# A two-helix minibinder against a Dictyostelium kinase

A phenylalanine in a target loop sits amid the aromatic side chains of the starting binder. It marks the site studied here on DDB_G0282429, a probable myosin light chain kinase from Dictyostelium discoideum.

Target sequence: MDRMDSSDEEIDNISDDELQSGDEIEVESSNSPLRLNYILGNEIGRGAFSIVREATSRATGTKVAIKSINTRFIKNKLLMREIEIMKKVGDHPNILKLYEVYETTKHLHLVLELVTGGELFDKIVQRGEYSEQDASKIVRQIVSAVGHLHANGIAHRDLKPQNLLCAGEEGDDIRVADFGLSKIFGDGDYLETCCGSPEYVAPEVLECKPYDKACDLWSVGVITYVLLTGCFPFWDKNNAVLYEKIRNVDYGWPEGLEVSNEAKDLVSHLIEKNPEKRFTFEQCLIHPWVTGEGVSNARKIKPFQQQQPNNR

Starting binder, 66 residues: RRRRRRRRRRARRLWLAWFSNMLRLIRAVFAIERDGDNEDSRRAFQRALREFRRAYREFFRAVREL

Structure prediction before any mutation:
Amino acid sequence: MDRMDSSDEEIDNISDDELQSGDEIEVESSNSPLRLNYILGNEIGRGAFSIVREATSRATGTKVAIKSINTRFIKNKLLMREIEIMKKVGDHPNILKLYEVYETTKHLHLVLELVTGGELFDKIVQRGEYSEQDASKIVRQIVSAVGHLHANGIAHRDLKPQNLLCAGEEGDDIRVADFGLSKIFGDGDYLETCCGSPEYVAPEVLECKPYDKACDLWSVGVITYVLLTGCFPFWDKNNAVLYEKIRNVDYGWPEGLEVSNEAKDLVSHLIEKNPEKRFTFEQCLIHPWVTGEGVSNARKIKPFQQQQPNNR
Amino acid sequence: RRRRRRRRRRARRLWLAWFSNMLRLIRAVFAIERDGDNEDSRRAFQRALREFRRAYREFFRAVREL
């Protein structure tokens, strides 16, 4: 990721036959449950802790994505009940589906819905020109996905641009990925659902706190702001000033950029310091900008045209 | 050509990492506000701030190389 200049070669091309010691994620025996059920294909993505490969189900012929995480990076294991909750609640048009989980001594393998459109923000930058109506459609899908989780007593807790994937080439069919996975890296608590049978869920797992849901909506607000402007809402060279800007919700809108009043209104209710006043997903879904009724179709947006950390 | 395209893709990935760290920094600030300024919340905030600044530097360094 740092200075890897050899991206025209997959790091593990030689591992297609049998995995070498240099690619521990690819070293699964031919009789492993994963390989018995799936034909592994080419690498299609790579993160700091994971490799994603295309694969084909032997039983159905269905193309899937397999996200493989080396167990040395896993600090907390996913429980079977957590996996079943993720599979059940993740059954939504705008949530990336989790089909199965395989755990081996070296890897955790997540079998996921395959999408080929890439990350949302990469697609928007490649597209160049898009409208506020395009942004509204994107945000509507994100709110729909987040709202589905919230209605089932689950917060995403790690909503970020890497978790916003496109199912198609146009960049207008969104999948929110990886809800509930922050637990395995030790950086956050996994929230288990309150939507099922409560008697099966440990008391501490039922802590789907209002704060956690409100944090998801704040993240939607920041994502929306960036979709509209190409800038972050808070920046300063001085750490104390940056802290105060965030704490006081001190942001503005870039000069010379036309953003509708309806879009600004939505963002102001999401980037709202008081979580009790912050919009819930229900309020977002009926907001004119999200429904599309309050969106000007004449506006053109180029959010990444001037990507610099200005003094605002 | 191919090297320039790779540099652009890397710059975009660094921008996404910086964006992700902005979200984490915001959460850490509000965790202090909600849970109070204690050793755990302060440590989490300082870590988030360091990662945010590192991602900023890496991104702009990559942009200058385009």

All structures are predicted, and each outcome comes from scoring their interfaces rather than from measurement. Every candidate is built on, and compared with, the template: the best design so far. Changes are always in the binder, and the residues they touch belong to the target.

## The first helix and its neighbors

What happens with Arg2Phe, Arg10Phe and Arg13Trp?

Result: The candidate is far inferior by the score, and the starting design remains the template. These first-helix positions have no lasting contact with the target as arginines or as aromatics. The changes remove positive charge and add hydrophobic surface, but contacts do not explain the drop.

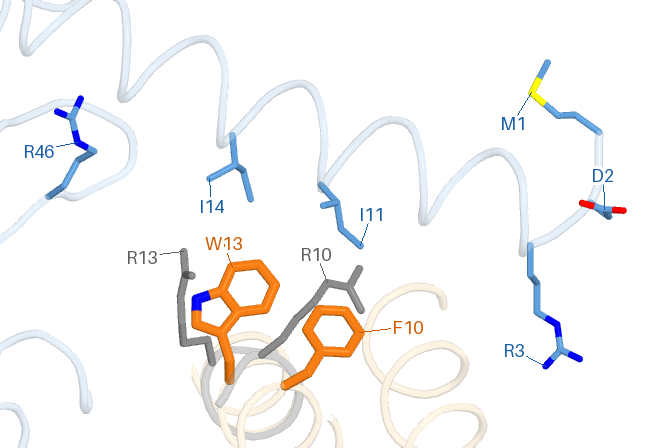
Arg10Phe and Arg13Trp with target Met1, Asp2, Arg3 and Arg46; in the close-ups, old side chains are gray, new ones orange and target residues blue. In every panel, a dashed line is a polar contact in that particular model; the discussion ignores those that don't recur across predictions.

How do Ile26Leu, Phe30Tyr and Arg34Asp fare?

Result: They are predicted to be very damaging and are dropped. In the template, Ile26 fits against target Trp218, Phe234 and Ile246, Phe30 against Trp218, and Arg34 against Tyr211. The candidate cannot be placed reliably, so altered branching, an added hydroxyl and a reversed charge all remain suspects.

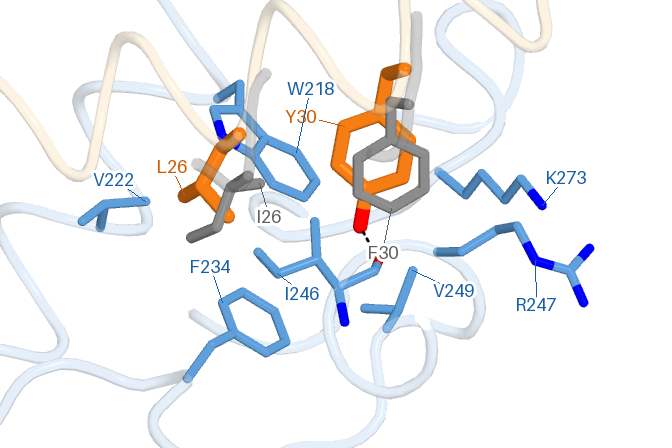
Phe30Tyr and Ile26Leu with target Trp218, Phe234 and Ile246.

What comes of Leu23Met with Phe59Lys?

Result: The pair is expected to hurt greatly, so the template stands. Leu23 touches target Lys160, Ser219 and Val222, whereas methionine keeps only Val222. Phe59, in the second helix, grazes Gln307, and lysine finds no steady partner. The binder shifts, and its Arg12 loses a salt bridge to target Asp122. Either change could be responsible.

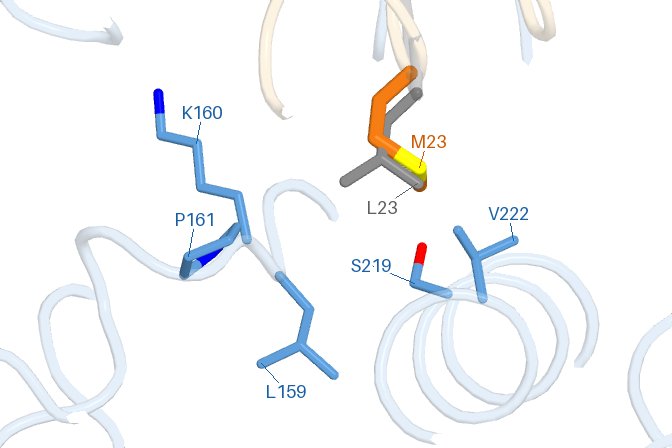
Leu23Met with target Lys160, Ser219 and Val222.

What do Arg24Lys and Phe45Ile do?

Result: They are predicted to be tolerated, with no real gain, and are not kept. Position 24 stays positive and without a steady partner. Ile45 rests on target Tyr243 as phenylalanine does, suggesting that this contact needs no aromatic ring from the binder.

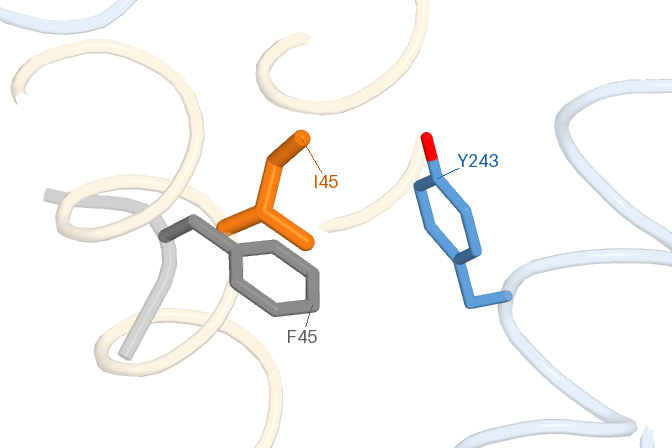
Phe45Ile with target Tyr243.

## The hydrophobic face

What is the effect of Leu25Tyr, Val29Leu and Phe30Ala?

Result: Together they are predicted to destabilize the complex severely, and are discarded. In the template, Leu25 meets target Leu242 and Ile246, while Val29 meets Tyr243, Ile246 and Arg247. Enlarging both might crowd that helix, and alanine at 30 might leave Trp218 uncovered. With no dependable pose, these remain guesses.

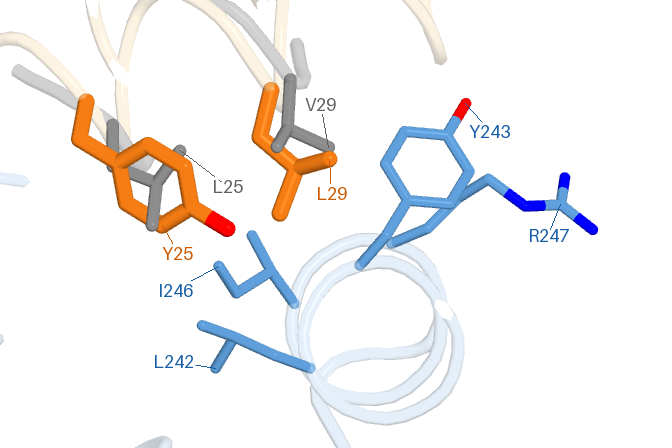
Leu25Tyr and Val29Leu laid onto the earlier design's pose, with target Leu242, Tyr243, Ile246 and Arg247.

How does Ser20Asn with Leu23Met compare?

Result: The candidate is about level by the score, and the template stays. Asn20, like serine, only brushes target Lys160 and Gln162. Met23 retains Ser219 and Val222 but loses Lys160 as the binder shifts. Methionine can evidently be accommodated here, which casts some suspicion on Phe59Lys in the earlier pairing.

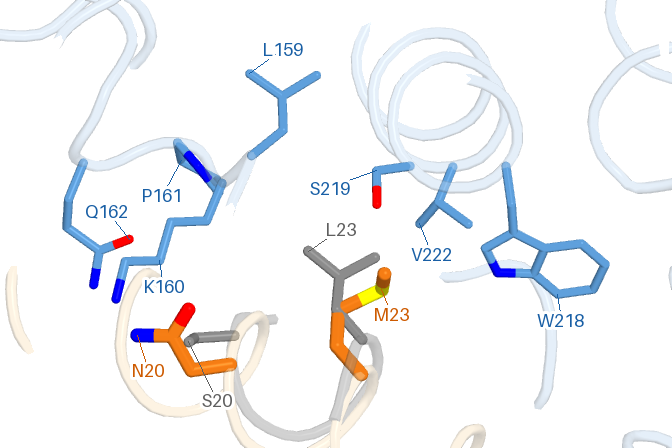
Leu23Met and Ser20Asn with target Lys160, Gln162, Ser219 and Val222.

What follows from Arg2Glu, Phe19Tyr and Phe30Val?

Result: These changes are expected to hurt badly and are set aside. Arg2 has no stable partner, but Phe19 occupies a pocket of target Phe121, Pro161, Ile223, Val226 and Phe232. A hydroxyl may suit that nonpolar space poorly, and valine at 30 may fall short of Trp218. No trustworthy pose is available to check either idea.

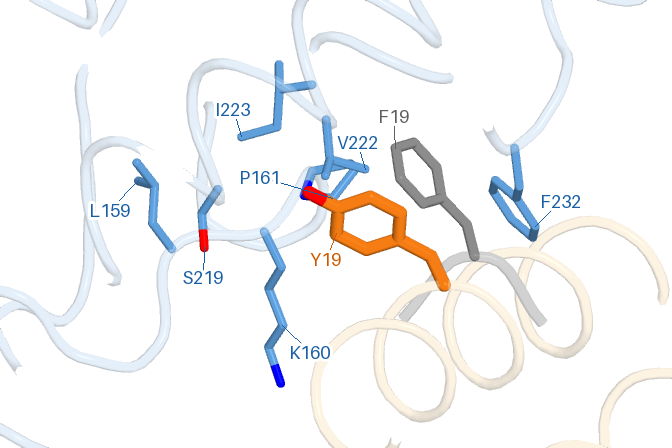
Phe19Tyr with target Pro161, Ile223 and Phe232.

Where do Trp15Ile, Trp18Ile and Phe52Asp lead?

Result: The candidate is inferior by the score and is not adopted. Trp15 covers target Phe121, Val226 and Phe232 and hydrogen-bonds to Gln307; in the shifted pose, isoleucine reaches only Phe304. Ile18 keeps Phe232 but loses Trp235. Asp52 also loses Trp235 and scarcely reaches Leu242. Losing these broad rings probably leaves hydrophobic target surface bare.

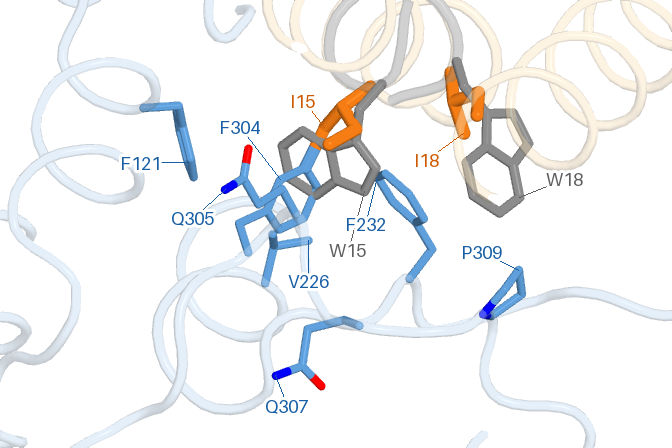
Trp15Ile and Trp18Ile with target Phe121, Phe232, Phe304 and Gln307.

## Around target Trp235 and Tyr211

What happens with Tyr56His and Val63Arg?

Result: The pair is predicted to be advantageous and enters the template. His56 keeps tyrosine's contact with target Trp235 but gives up Pro309. Arg63 lightly touches Gln307 and Gln308, where valine has no steady contact. A long polar side chain may suit those glutamines, though the pose also moves and the contacts say little about the gain.

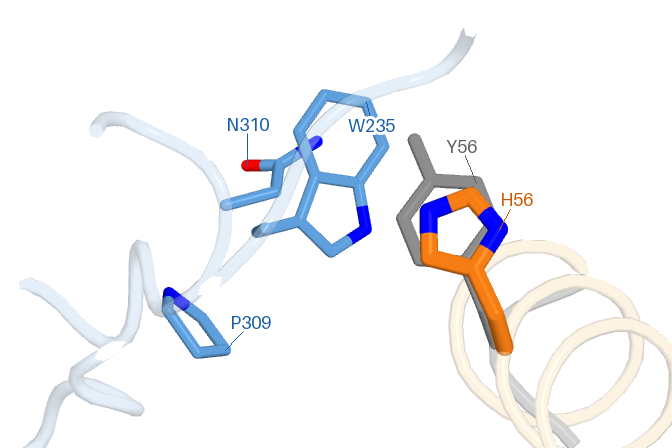
Tyr56His with target Trp235 and Pro309.

How do Phe30Tyr, Asp35Ala and Phe45Met perform?

Result: The set is predicted to be highly damaging and is left behind. In the template, Phe30 lies on target Trp218, Phe45 touches Met1 and Tyr243, and Asp35 has no regular partner. The candidate's placement is uncertain. Both candidates with Tyr30 behave this way, hinting that its hydroxyl is unwelcome, although it is never tested alone.

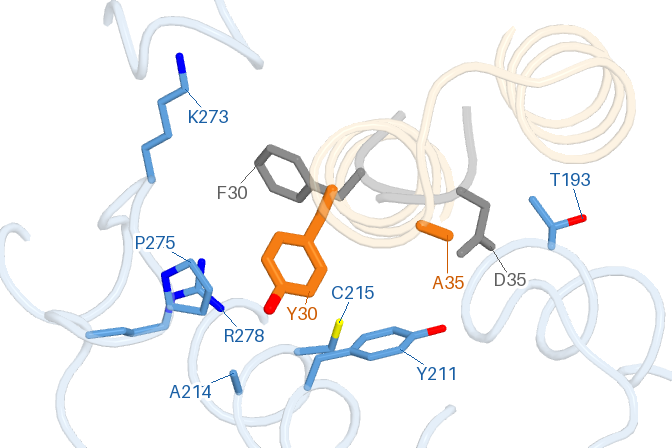
Phe30Tyr and Asp35Ala with target Tyr211, Cys215 and Arg278.

What do Ser20Asn, Met22Tyr and Arg53Trp bring?

Result: They are predicted to stabilize the complex, and all are carried forward. With the binder repositioned, Asn20 extends serine's contact with target Lys160 to Pro161 and Gln162, hydrogen-bonding to the Gln162 backbone. Tyr22 keeps methionine's Phe232 and Phe234 contacts, adds Val222 and Pro233, and hydrogen-bonds to the Phe234 backbone. Trp53 trades arginine's bonds to the Asp236 and Lys237 backbone for contact with Trp235, while still bonding to Asn239. Any of these could contribute.

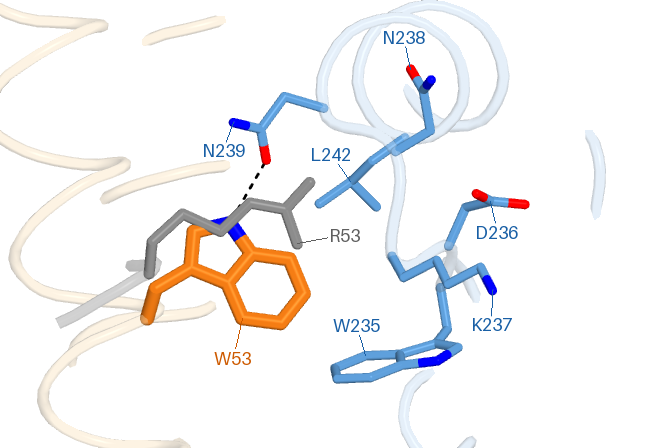
Arg53Trp with target Trp235, Asp236, Lys237 and Asn239.

## The groove from target Phe121 to Trp218

What comes of Leu16Ile, Leu23Met and Phe59Tyr?

Result: They are expected neither to help nor to hurt, and the template is unchanged. Ile16 touches target Phe121 and Asp122 just as leucine does. Met23 keeps Lys160, Ser219, Val222 and Ile223 but loses Pro161. Tyr59 reaches Gln306, where phenylalanine now has no steady partner. These conservative swaps seem to preserve the fit despite a shifted pose.

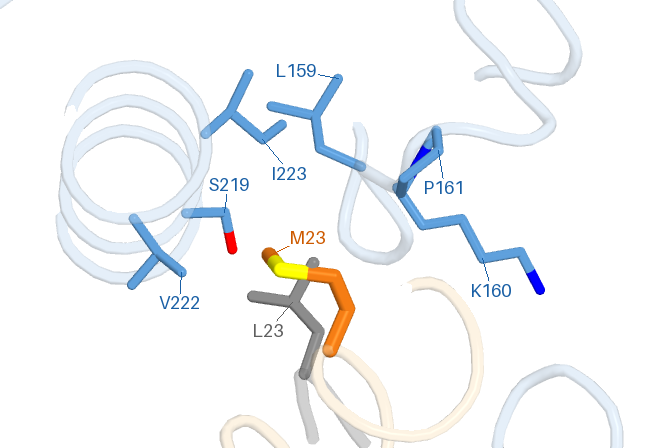
Leu23Met with target Lys160, Pro161, Val222 and Ile223.

What is the effect of Phe19Glu with Arg24His?

Result: The pair is predicted to destabilize the complex strongly and is dropped. The binder moves, and Glu19 hydrogen-bonds to target Gln162 but retains only Pro161 from phenylalanine's pocket. His24 removes a positive charge from beside target Lys160, which should if anything be favorable. Replacing the pocket's ring with an acid is therefore the likelier cause.

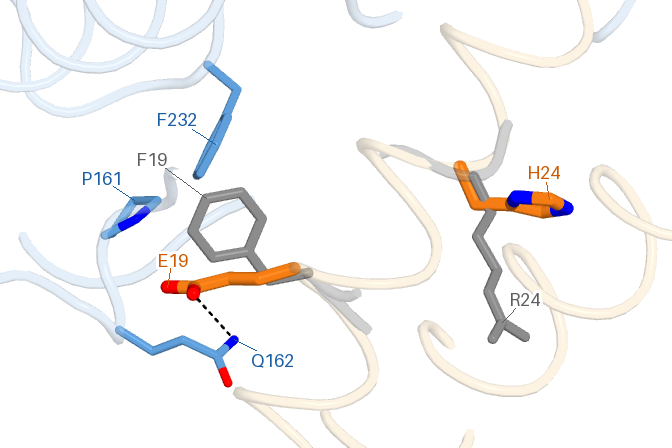
Phe19Glu and Arg24His, the old binder laid onto the new pose, with target Pro161, Gln162 and Phe232.

How do Phe19Met, Tyr22Phe and Arg63Phe fare?

Result: This candidate is far inferior by the score, and the template holds. Met19 touches the same pocket residues as phenylalanine. Phe22 keeps tyrosine's nonpolar contacts but, lacking the hydroxyl, cannot bond to the target's Phe234 backbone. Position 63 moves from target Gln308 to Phe304, and binder Asn20 loses its bond to Gln162. The missing hydrogen bonds plausibly contribute, though no change is isolated.

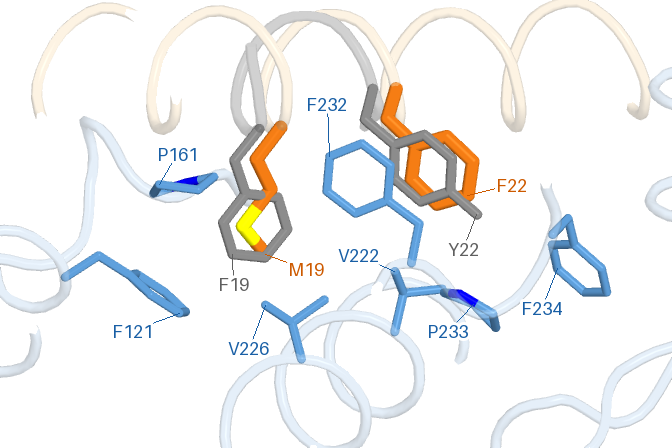
Phe19Met and Tyr22Phe with target Phe121, Phe232 and Phe234.

What happens with Leu23Met, Phe30Leu and Arg34Tyr?

Result: The changes are expected to help and become part of the template. In a shifted pose, Met23 keeps leucine's partners except target Pro161. Leu30 preserves the Trp218 contact and adds Cys215. Tyr34 stays on Tyr211, as arginine does, but also meets Cys215 and Pro275 and hydrogen-bonds to Arg278. Since earlier Met23 candidates show no gain, positions 30 and 34 are the likelier sources.

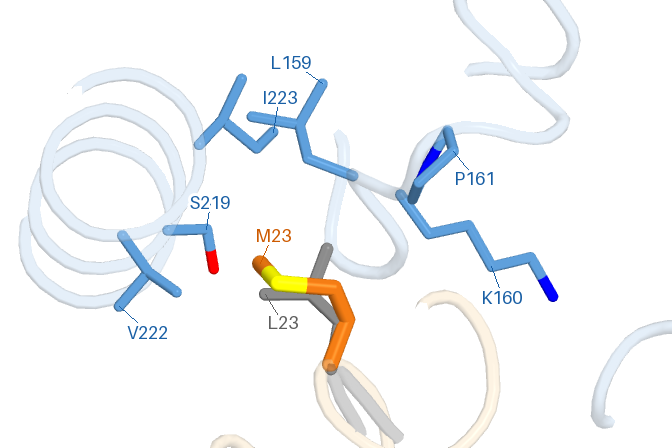
Leu23Met with target Lys160, Ser219, Val222 and Ile223.

What do Phe19Met, Leu30Asn and Leu49Met do?

Result: They are predicted to be damaging and are not retained. Met19 keeps the pocket contacts, and Met49 touches target Asn239 as leucine does. Asn30 loses Cys215 and puts a polar amide against Trp218, probably a poorer match. Methionine may also fill the pocket less well than a ring, as both Met19 candidates fall behind.

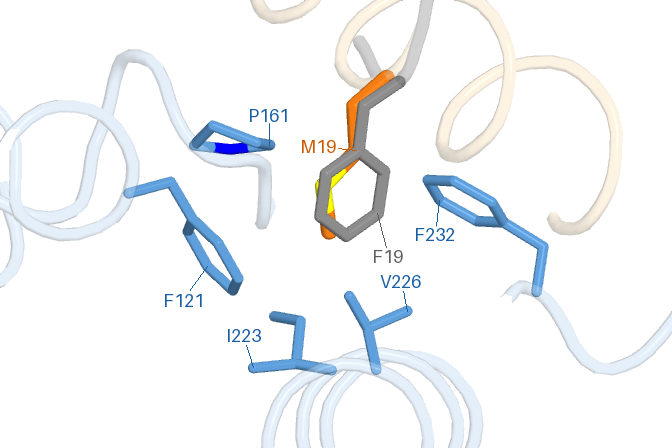
Phe19Met with target Phe121, Pro161, Val226 and Phe232.

## What the site asks of a binder

The best design carries Ser20Asn, Met22Tyr, Leu23Met, Phe30Leu, Arg34Tyr, Arg53Trp, Tyr56His and Val63Arg. It is far superior to the start by the score, with a confidently predicted interface.

Final binder: RRRRRRRRRRARRLWLAWFNNYMRLIRAVLAIEYDGDNEDSRRAFQRALREFWRAHREFFRARREL

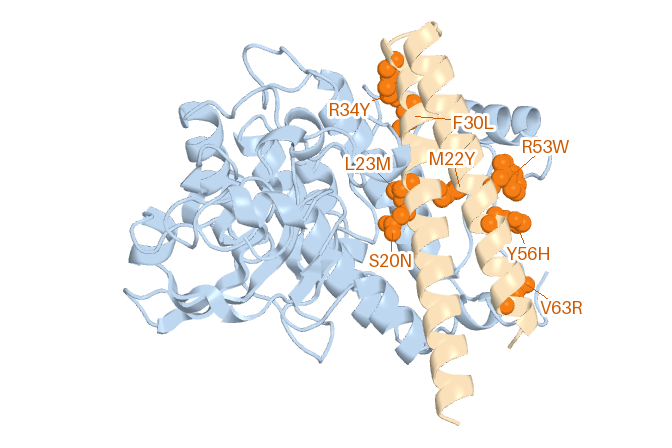
The whole final complex, target pale blue and binder pale orange, with side chains that differ from the start as orange spheres.

The predictions favor an aromatic core: binder Trp15 and Phe19 against target Phe121, Val226 and Phe232, with Trp18, Phe52 and Trp53 around target Trp235. Further along the first helix, they favor nonpolar side chains: leucine or methionine at 23 against target Val222, isoleucine at 26, and leucine or phenylalanine at 30 against target Trp218.

They also favor side chains that combine close contact with a hydrogen bond: binder Asn20 to the target's Gln162 backbone, Tyr22 to its Phe234 backbone, and Tyr34 to its Arg278. In the final model, binder Arg12 and Glu33 flank the core with salt bridges to target Asp122 and Arg247.

The predictions argue against replacing Phe19, especially with an acid, against small or polar residues at 30, against removing the core's rings or the Tyr22 hydroxyl, and against exchanging the early arginines for aromatics. Because every candidate combines changes, each preference is an inference.